# Designing a minibinder against CutA

The surface this binder covers on the divalent-cation tolerance protein CutA, from Bacteroidota, takes in the amino terminus, a strand with its adjoining loop, and two helical patches. Much of it is nonpolar, interspersed with backbone groups and polar side chains available for hydrogen bonding. The 93-residue minibinder meets it with helices 3 and 4.

Target sequence: MVLLHIVSNDVKQANQIADFLVENKLVLNAVFVEQVRTRKRGDNGNLLTENQTLIIGKTKALLFNDIDKKLRDRYGDKMPELYSVPIVNMDWQQADELVNETVSI

Starting binder: SIRKELVSILNKLIKYIKSHGNSKKIKKLIKKVKKVKKIVKKAKSLKEKRKEIGQKLLSEIGQAAVEDGFPFDFYAKADKYVVEVYKVLRKLN

All structures here are predictions, and every effect on binding is computed from them rather than measured. Each round makes substitutions in the baseline, the best binder so far, which is initially the starting design.

## Round 1: A65->V and D79->T

Binder A65, in helix 3, rests on target P86. D79, in helix 4, hydrogen-bonds to the backbone of target M1 and A61. What happens when both become branched residues?

Result: Predicted affinity decreases. The binder cannot be placed reliably, so its new contacts are unknown. Threonine may be too short to reproduce the aspartate's bonds, though valine could also contribute.

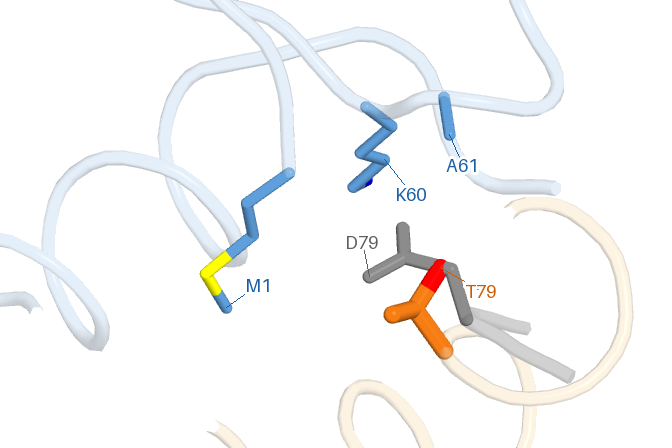
D79->T beside target M1, K60 and A61, with the old side chain gray, the new one orange and target residues blue. Dashes in these pictures mark polar contacts in a single prediction; only those that persist from model to model count as bonds in the text.

## Round 2: K51->V, Q55->M and F72->Q

In helix 3, K51 and Q55 lie against target W92, while F72 in helix 4 meets target F64. Does making the first two nonpolar and the third polar matter?

Result: Predicted affinity is about the same, and the baseline stays. V51 and M55 still touch target W92, but Q72 has no stable partner, and some contacts with target V88 and A61 disappear. The changes may be individually mild or may offset one another.

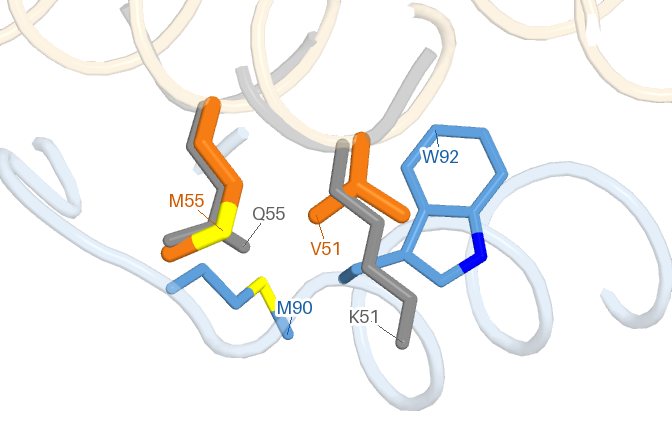
Q55->M and K51->V near target M90 and W92.

## Round 3: Q63->V and K80->M

Q63 in helix 3 touches target V88, and K80 in helix 4 touches target L62. How do nonpolar replacements fare against these nonpolar partners?

Result: The calculation shows no real preference, so neither is adopted. Both replacements keep their partners, while binder S59 loses its bond to target N89 and binder A65 leaves target P86. The original side chains may already supply enough hydrocarbon surface.

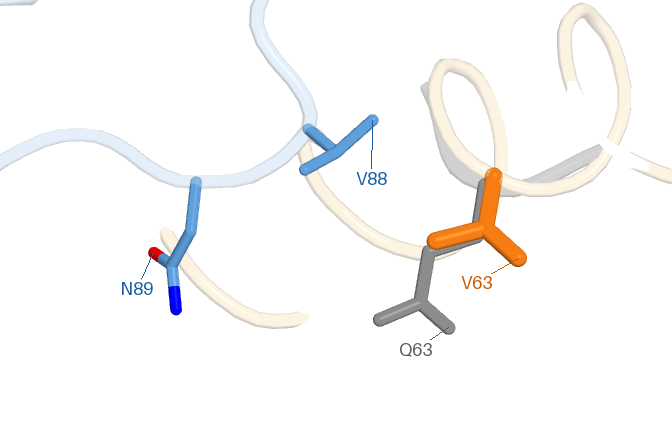
Q63->V next to target V88 and N89.

## Round 4: A76->L and D79->L

On helix 4, A76 sits against target A61 and L62, one turn from D79 and its bonds to the target backbone. What does leucine at both positions do?

Result: The modelled interface deteriorates sharply, leaving no dependable binding arrangement. Leucine's side chain cannot hydrogen-bond as aspartate's does, and it may also overfill the alanine's space.

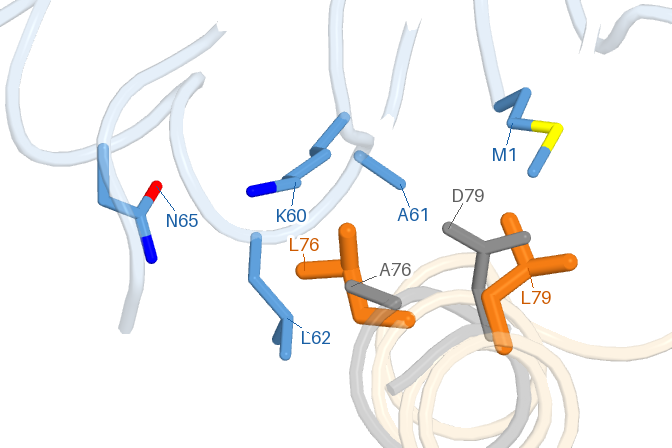
D79->L and A76->L with target M1, K60, A61, L62 and N65.

## Round 5: A76->Y and Y86->N

Binder A76 contacts target A61 and L62. Farther along helix 4, Y86 spans target M1, W92, A95 and V99. What follows from adding a ring at one site and removing it at the other?

Result: The pair is strongly disfavored by the calculation, and the binder's position becomes uncertain. Crowding at 76 and lost packing at 86 are both plausible causes.

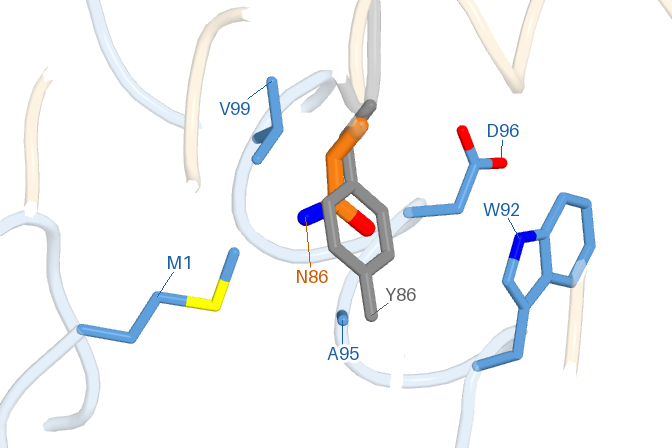
Y86->N among target M1, W92, A95, D96 and V99.

## Round 6: S59->E and V82->R

S59 in helix 3 hydrogen-bonds to target N89 and the backbone of target V88. V82 in helix 4 only grazes target M1. How are longer, charged side chains received?

Result: Predicted affinity decreases, and no trustworthy complex emerges. Glutamate may be too long for the serine's bonding geometry, and arginine may fit poorly near the target's amino terminus.

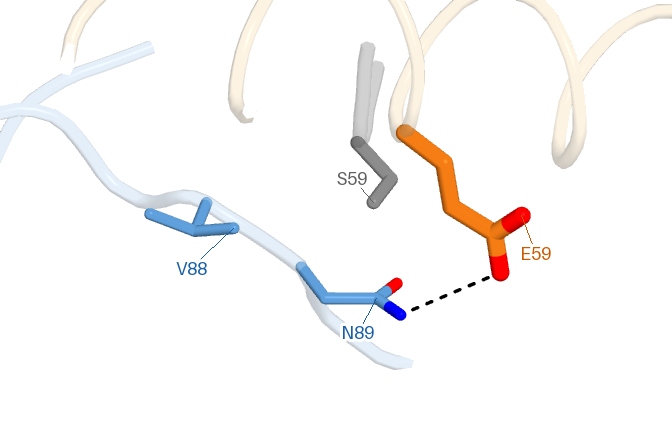
S59->E facing target V88 and N89.

## Round 7: D79->K and R90->E

Binder D79 bonds to the backbone of target M1 and A61. R90, late in helix 4, forms a salt bridge with target D96 and touches target N100. What does reversing both charges do?

Result: Predicted affinity decreases greatly. With no reliable placement, the explanation is an inference: lysine cannot accept hydrogen bonds as aspartate can, and glutamate may repel target D96.

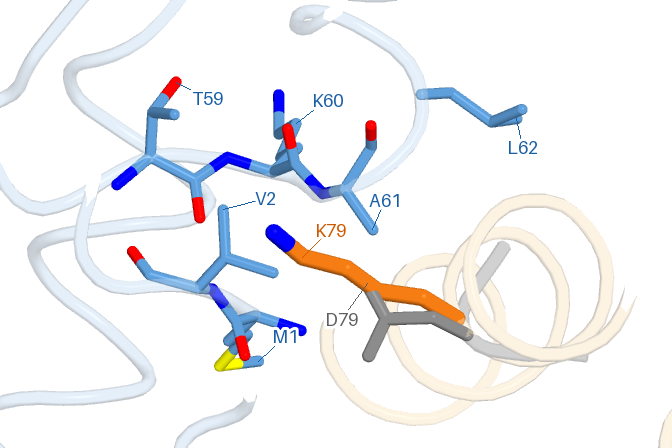
D79->K, overlaid on the earlier design's pose, with target M1, V2, T59, K60, A61 and L62.

## Round 8: F72->M, K77->H and D79->W

Along helix 4, F72 meets target F64, K77 brushes target L62, and D79 bonds to the target backbone. How does this trio of replacements compare?

Result: The calculation strongly disfavors it and cannot settle on a docking. Tryptophan probably crowds the aspartate's site. Every variant replacing D79 so far fares worse, although none changes it alone.

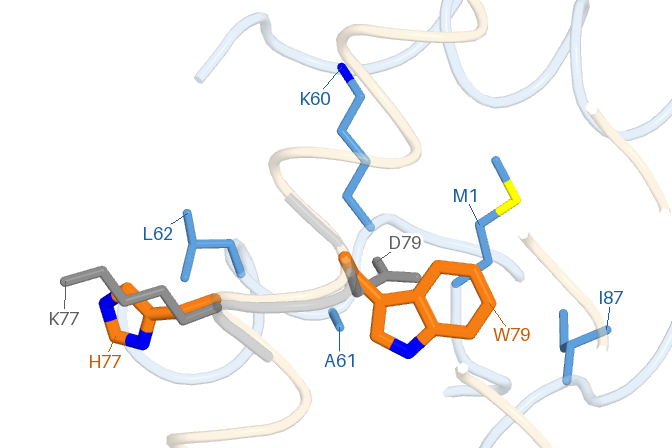
D79->W and K77->H near target M1, K60, A61, L62 and I87.

## Round 9: A76->R, Y86->A and L89->Y

In helix 4, A76 faces target A61 and L62, Y86 covers the patch around target W92 and V99, and L89 also touches that tryptophan. What comes of redistributing their bulk?

Result: The modelled interface deteriorates severely, and the new contacts cannot be trusted. As in round 5, position 76 grows while 86 loses its ring, suggesting crowding, lost packing or both.

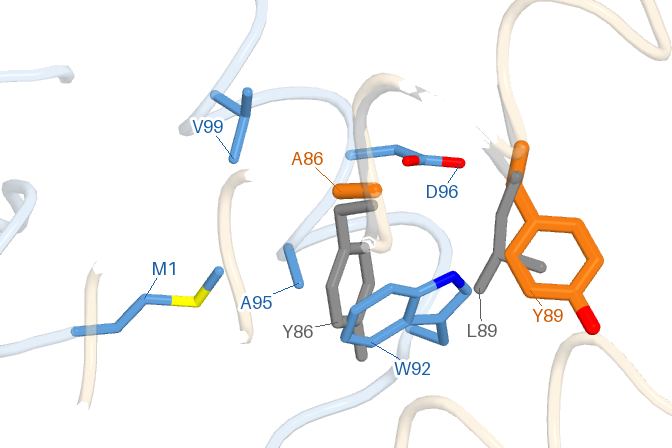
Y86->A and L89->Y with target M1, W92, A95, D96 and V99.

## Round 10: V83->K and R90->Y

V83 in helix 4 nestles against target K60 and V99, while binder R90 pairs with target D96. How do lysine and tyrosine perform here?

Result: Predicted affinity decreases steeply, with no well-defined complex. The new lysine may be repelled by target K60, and tyrosine cannot preserve the salt bridge.

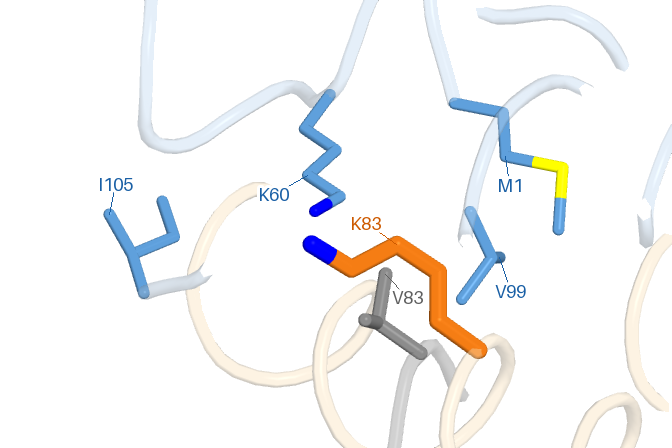
V83->K beside target M1, K60, V99 and I105.

## Round 11: Q63->K and R90->H

Binder Q63 leans on target V88, and binder R90 reaches target D96 and N100. What is the effect of adding a charge at 63 and shortening the side chain at 90?

Result: Predicted affinity increases, and both substitutions enter the baseline. K63 still touches target V88, while H90 hydrogen-bonds to target D96 and N100. Elsewhere, binder Q55 gains a bond to the backbone of target M90, and binder N93 to target D96. These bonds may outweigh the lost salt bridge, though neither substitution can be credited alone.

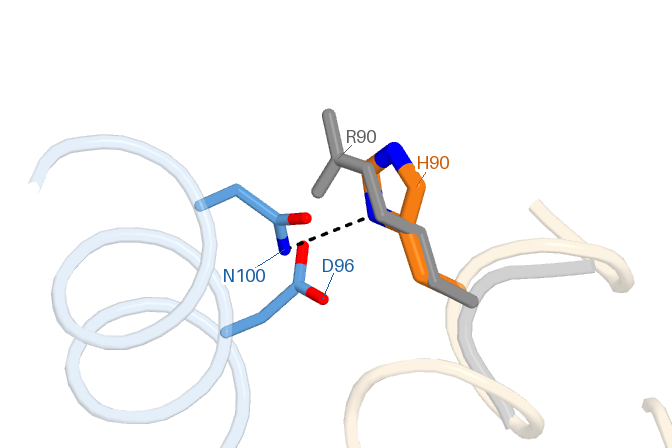
R90->H with target D96 and N100.

## Round 12: L89->V and N93->Y

L89 in helix 4 contacts target W92, and the binder's terminal N93 hydrogen-bonds to target D96. What if the first shrinks and the second becomes aromatic?

Result: The modelled interface deteriorates. Y93 lies against target W92, whereas V89 scarcely reaches it. The backbone of binder R50 gains a bond to that tryptophan, but binder H90 loses target N100. The added contacts apparently fail to repay those lost.

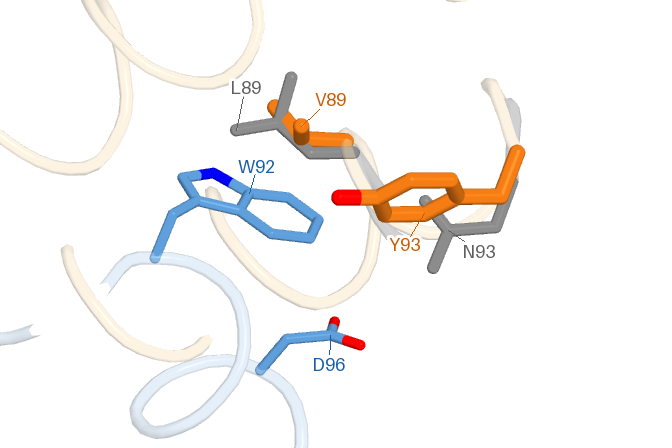
N93->Y and L89->V near target W92 and D96.

## Round 13: F72->P and Y75->M

In helix 4, F72 touches target F64, while Y75 fits against target V2, A61 and P86 and bonds to the backbone of target M1. What happens without these two aromatic rings?

Result: The pair is disfavored by the calculation. Neither new residue holds a consistent contact, and binder V66 loses target V88. Lost aromatic packing is a likely cause, and proline may also disturb the helix.

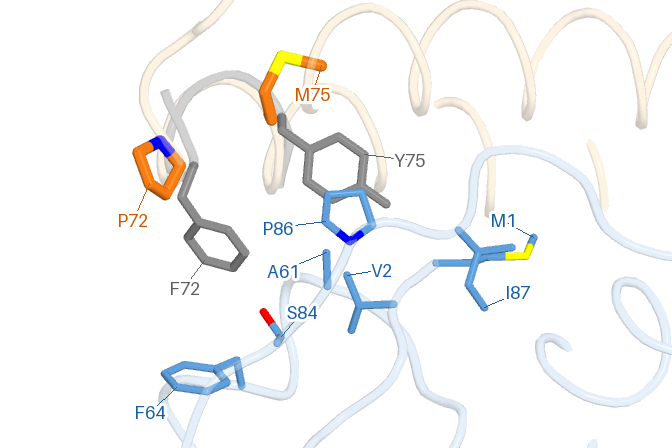
Y75->M and F72->P with target M1, V2, A61, F64, S84, P86 and I87.

## Round 14: S59->D, G62->A and F72->G

Binder S59 bonds to the backbone of target V88, nearby G62 in helix 3 skims target P86 to V88, and binder F72 meets target F64. How does the interface respond to changing all three?

Result: Predicted affinity decreases markedly. A62 touches target V88, but D59 loses the backbone bond, and binder L58, A65 and V66 each give up a contact. Extra bulk at 59 and 62 may push helix 3 away, while glycine at 72 has no steady partner.

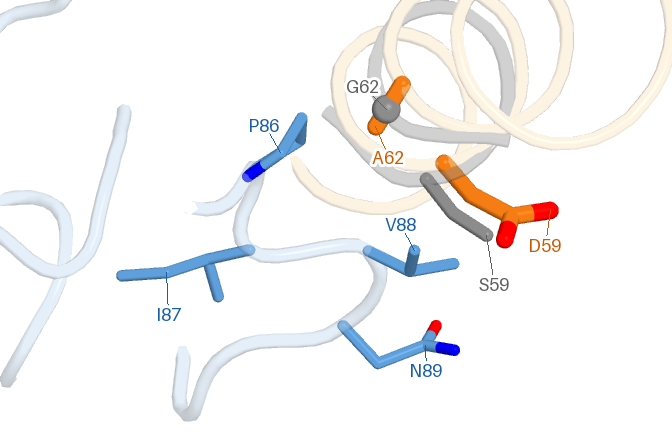
G62->A and S59->D along target P86, I87, V88 and N89.

## Round 15: K63->Y, Y75->L and L89->T

Binder K63 touches target V88, binder Y75 occupies the site formed by target M1, V2, A61 and P86, and binder L89 meets target W92. Where does this combination land?

Result: It is heavily disfavored by the calculation. Y63 keeps its partner, but L75 retains only target P86 and T89 hardly reaches target W92. Other contacts shift both ways. Leucine probably underfills the tyrosine's site.

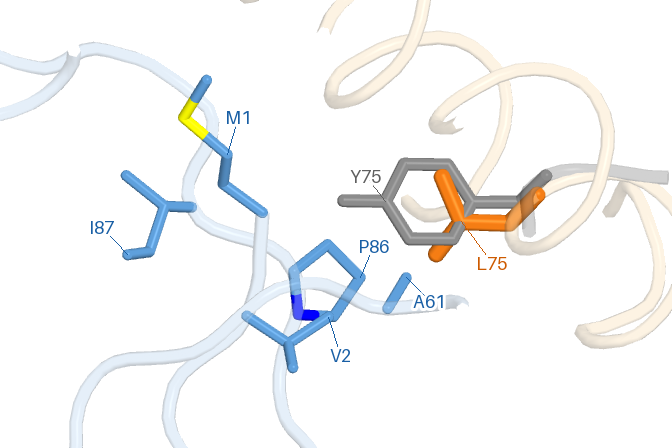
Y75->L among target M1, V2, A61, P86 and I87.

## Round 16: R50->Y and N93->T

R50 in helix 3 lies against target W92, and the binder's last residue, N93, bonds to target D96. What do tyrosine and threonine change?

Result: The modelled interface improves, making this the new baseline. Both residues contact target W92, and Y50 also hydrogen-bonds to it through its own backbone. Binder Y86 gains contact with target D96, although binder L89 leaves the tryptophan and binder H90 loses its bond to target N100. Better packing around the tryptophan may explain the joint gain.

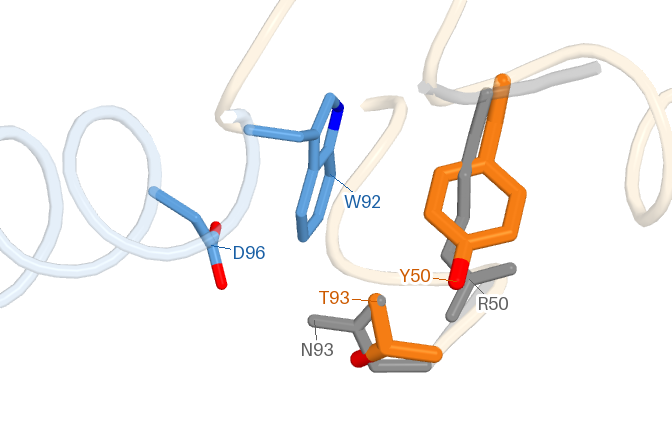
R50->Y and N93->T with target W92 and D96.

## Round 17: K51->Y and Y75->L

Binder K51 rests on target W92, while binder Y75 engages target M1, V2, A61 and P86. How does leucine at 75 fare alongside another ring near the tryptophan?

Result: A large decrease in predicted affinity follows. Y51 keeps the tryptophan contact, but L75 again reaches only target P86, and contacts with target N89, V88 and L62 are lost elsewhere. The resemblance to round 15 points toward leucine without proving it responsible.

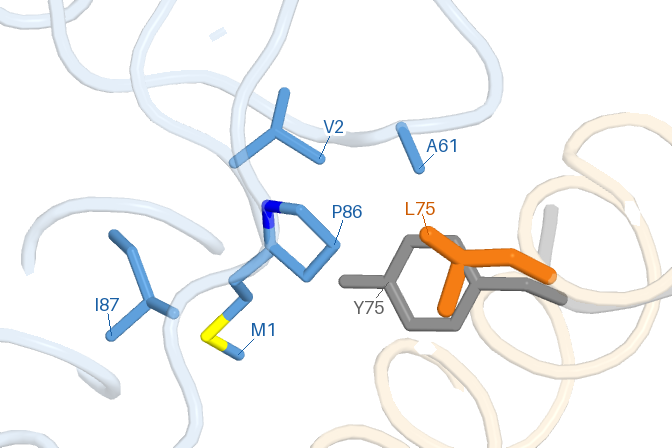
Y75->L beside target M1, V2, A61, P86 and I87.

## Round 18: V7->I, K42->N and Y75->F

V7 in helix 1 and K42 in helix 2 have no lasting target contacts. Binder Y75 touches target V2, A61 and P86 and bonds to the backbone of target M1. What if its hydroxyl goes as the other two change?

Result: The set is favored by the calculation, and all three join the baseline. F75 keeps the packing without the hydrogen bond, while I7 and N42 remain off the interface. The ring seems to matter more than the hydroxyl, but the contacts do not explain the gain.

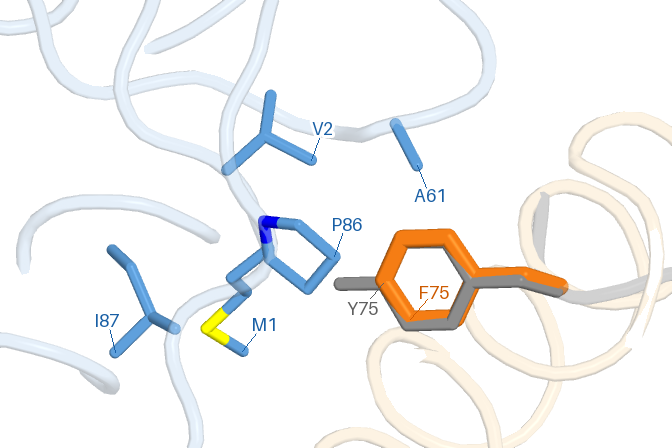
Y75->F with target M1, V2, A61, P86 and I87.

## Round 19: Q55->W and Y86->E

Q55 in helix 3 touches target W92, and Y86 in helix 4 covers target M1, W92, A95, D96 and V99. How do a large ring at 55 and an acid at 86 compare?

Result: The modelled interface deteriorates greatly. W55 only brushes target N89 and M90. E86 hydrogen-bonds to target W92 but packs only against target V99. A charge probably suits this largely nonpolar patch poorly, especially beside target D96.

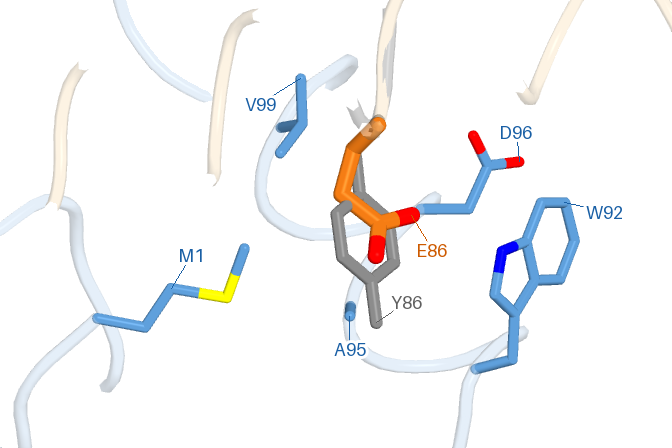
Y86->E among target M1, W92, A95, D96 and V99.

## The resulting design

The best design is the baseline from round 18, carrying V7->I, K42->N, R50->Y, Q63->K, Y75->F, R90->H and N93->T. Its interface is confidently modelled, and the calculation favors it far above the start.

Final binder: SIRKELISILNKLIKYIKSHGNSKKIKKLIKKVKKVKKIVKNAKSLKEKYKEIGQKLLSEIGKAAVEDGFPFDFFAKADKYVVEVYKVLHKLT

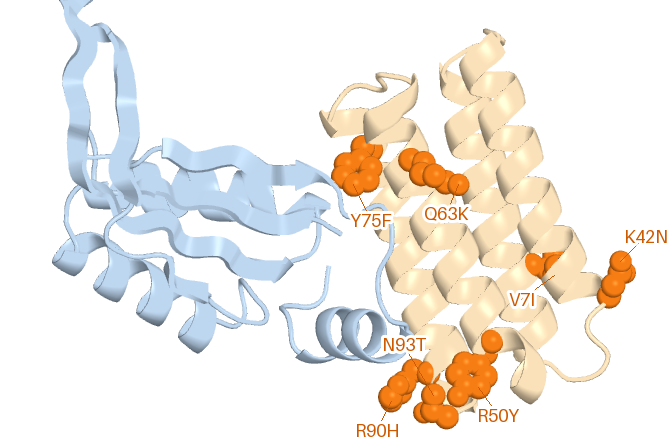
The whole final complex, with the target pale blue, the binder pale orange and side chains that differ from the start as orange spheres.

## What CutA wants from a binder

Because every round combines substitutions, preferences at single positions are inferences. On binder helix 4, the predictions favor an aromatic ring at 75 against target V2, A61 and P86, and tyrosine at 86 across the patch around target W92 and V99. Between them, they favor a small residue at 76, aspartate at 79 for the target backbone, and a compact nonpolar residue at 83. At 90, histidine's hydrogen bonding to target D96 appears able to replace a salt bridge.

On helix 3, the favored designs keep serine at 59 and glycine at 62 near target V88, with nonpolar packing from binder L58, A65 and V66. Tyrosine at 50 and threonine at the binder's end are favored together around target W92. Binder positions 51, 63 and 80 appear more tolerant.

The predictions disfavor variants that replace binder D79, enlarge A76, remove the ring at 75 or 86, or put a charge at 59 or 83.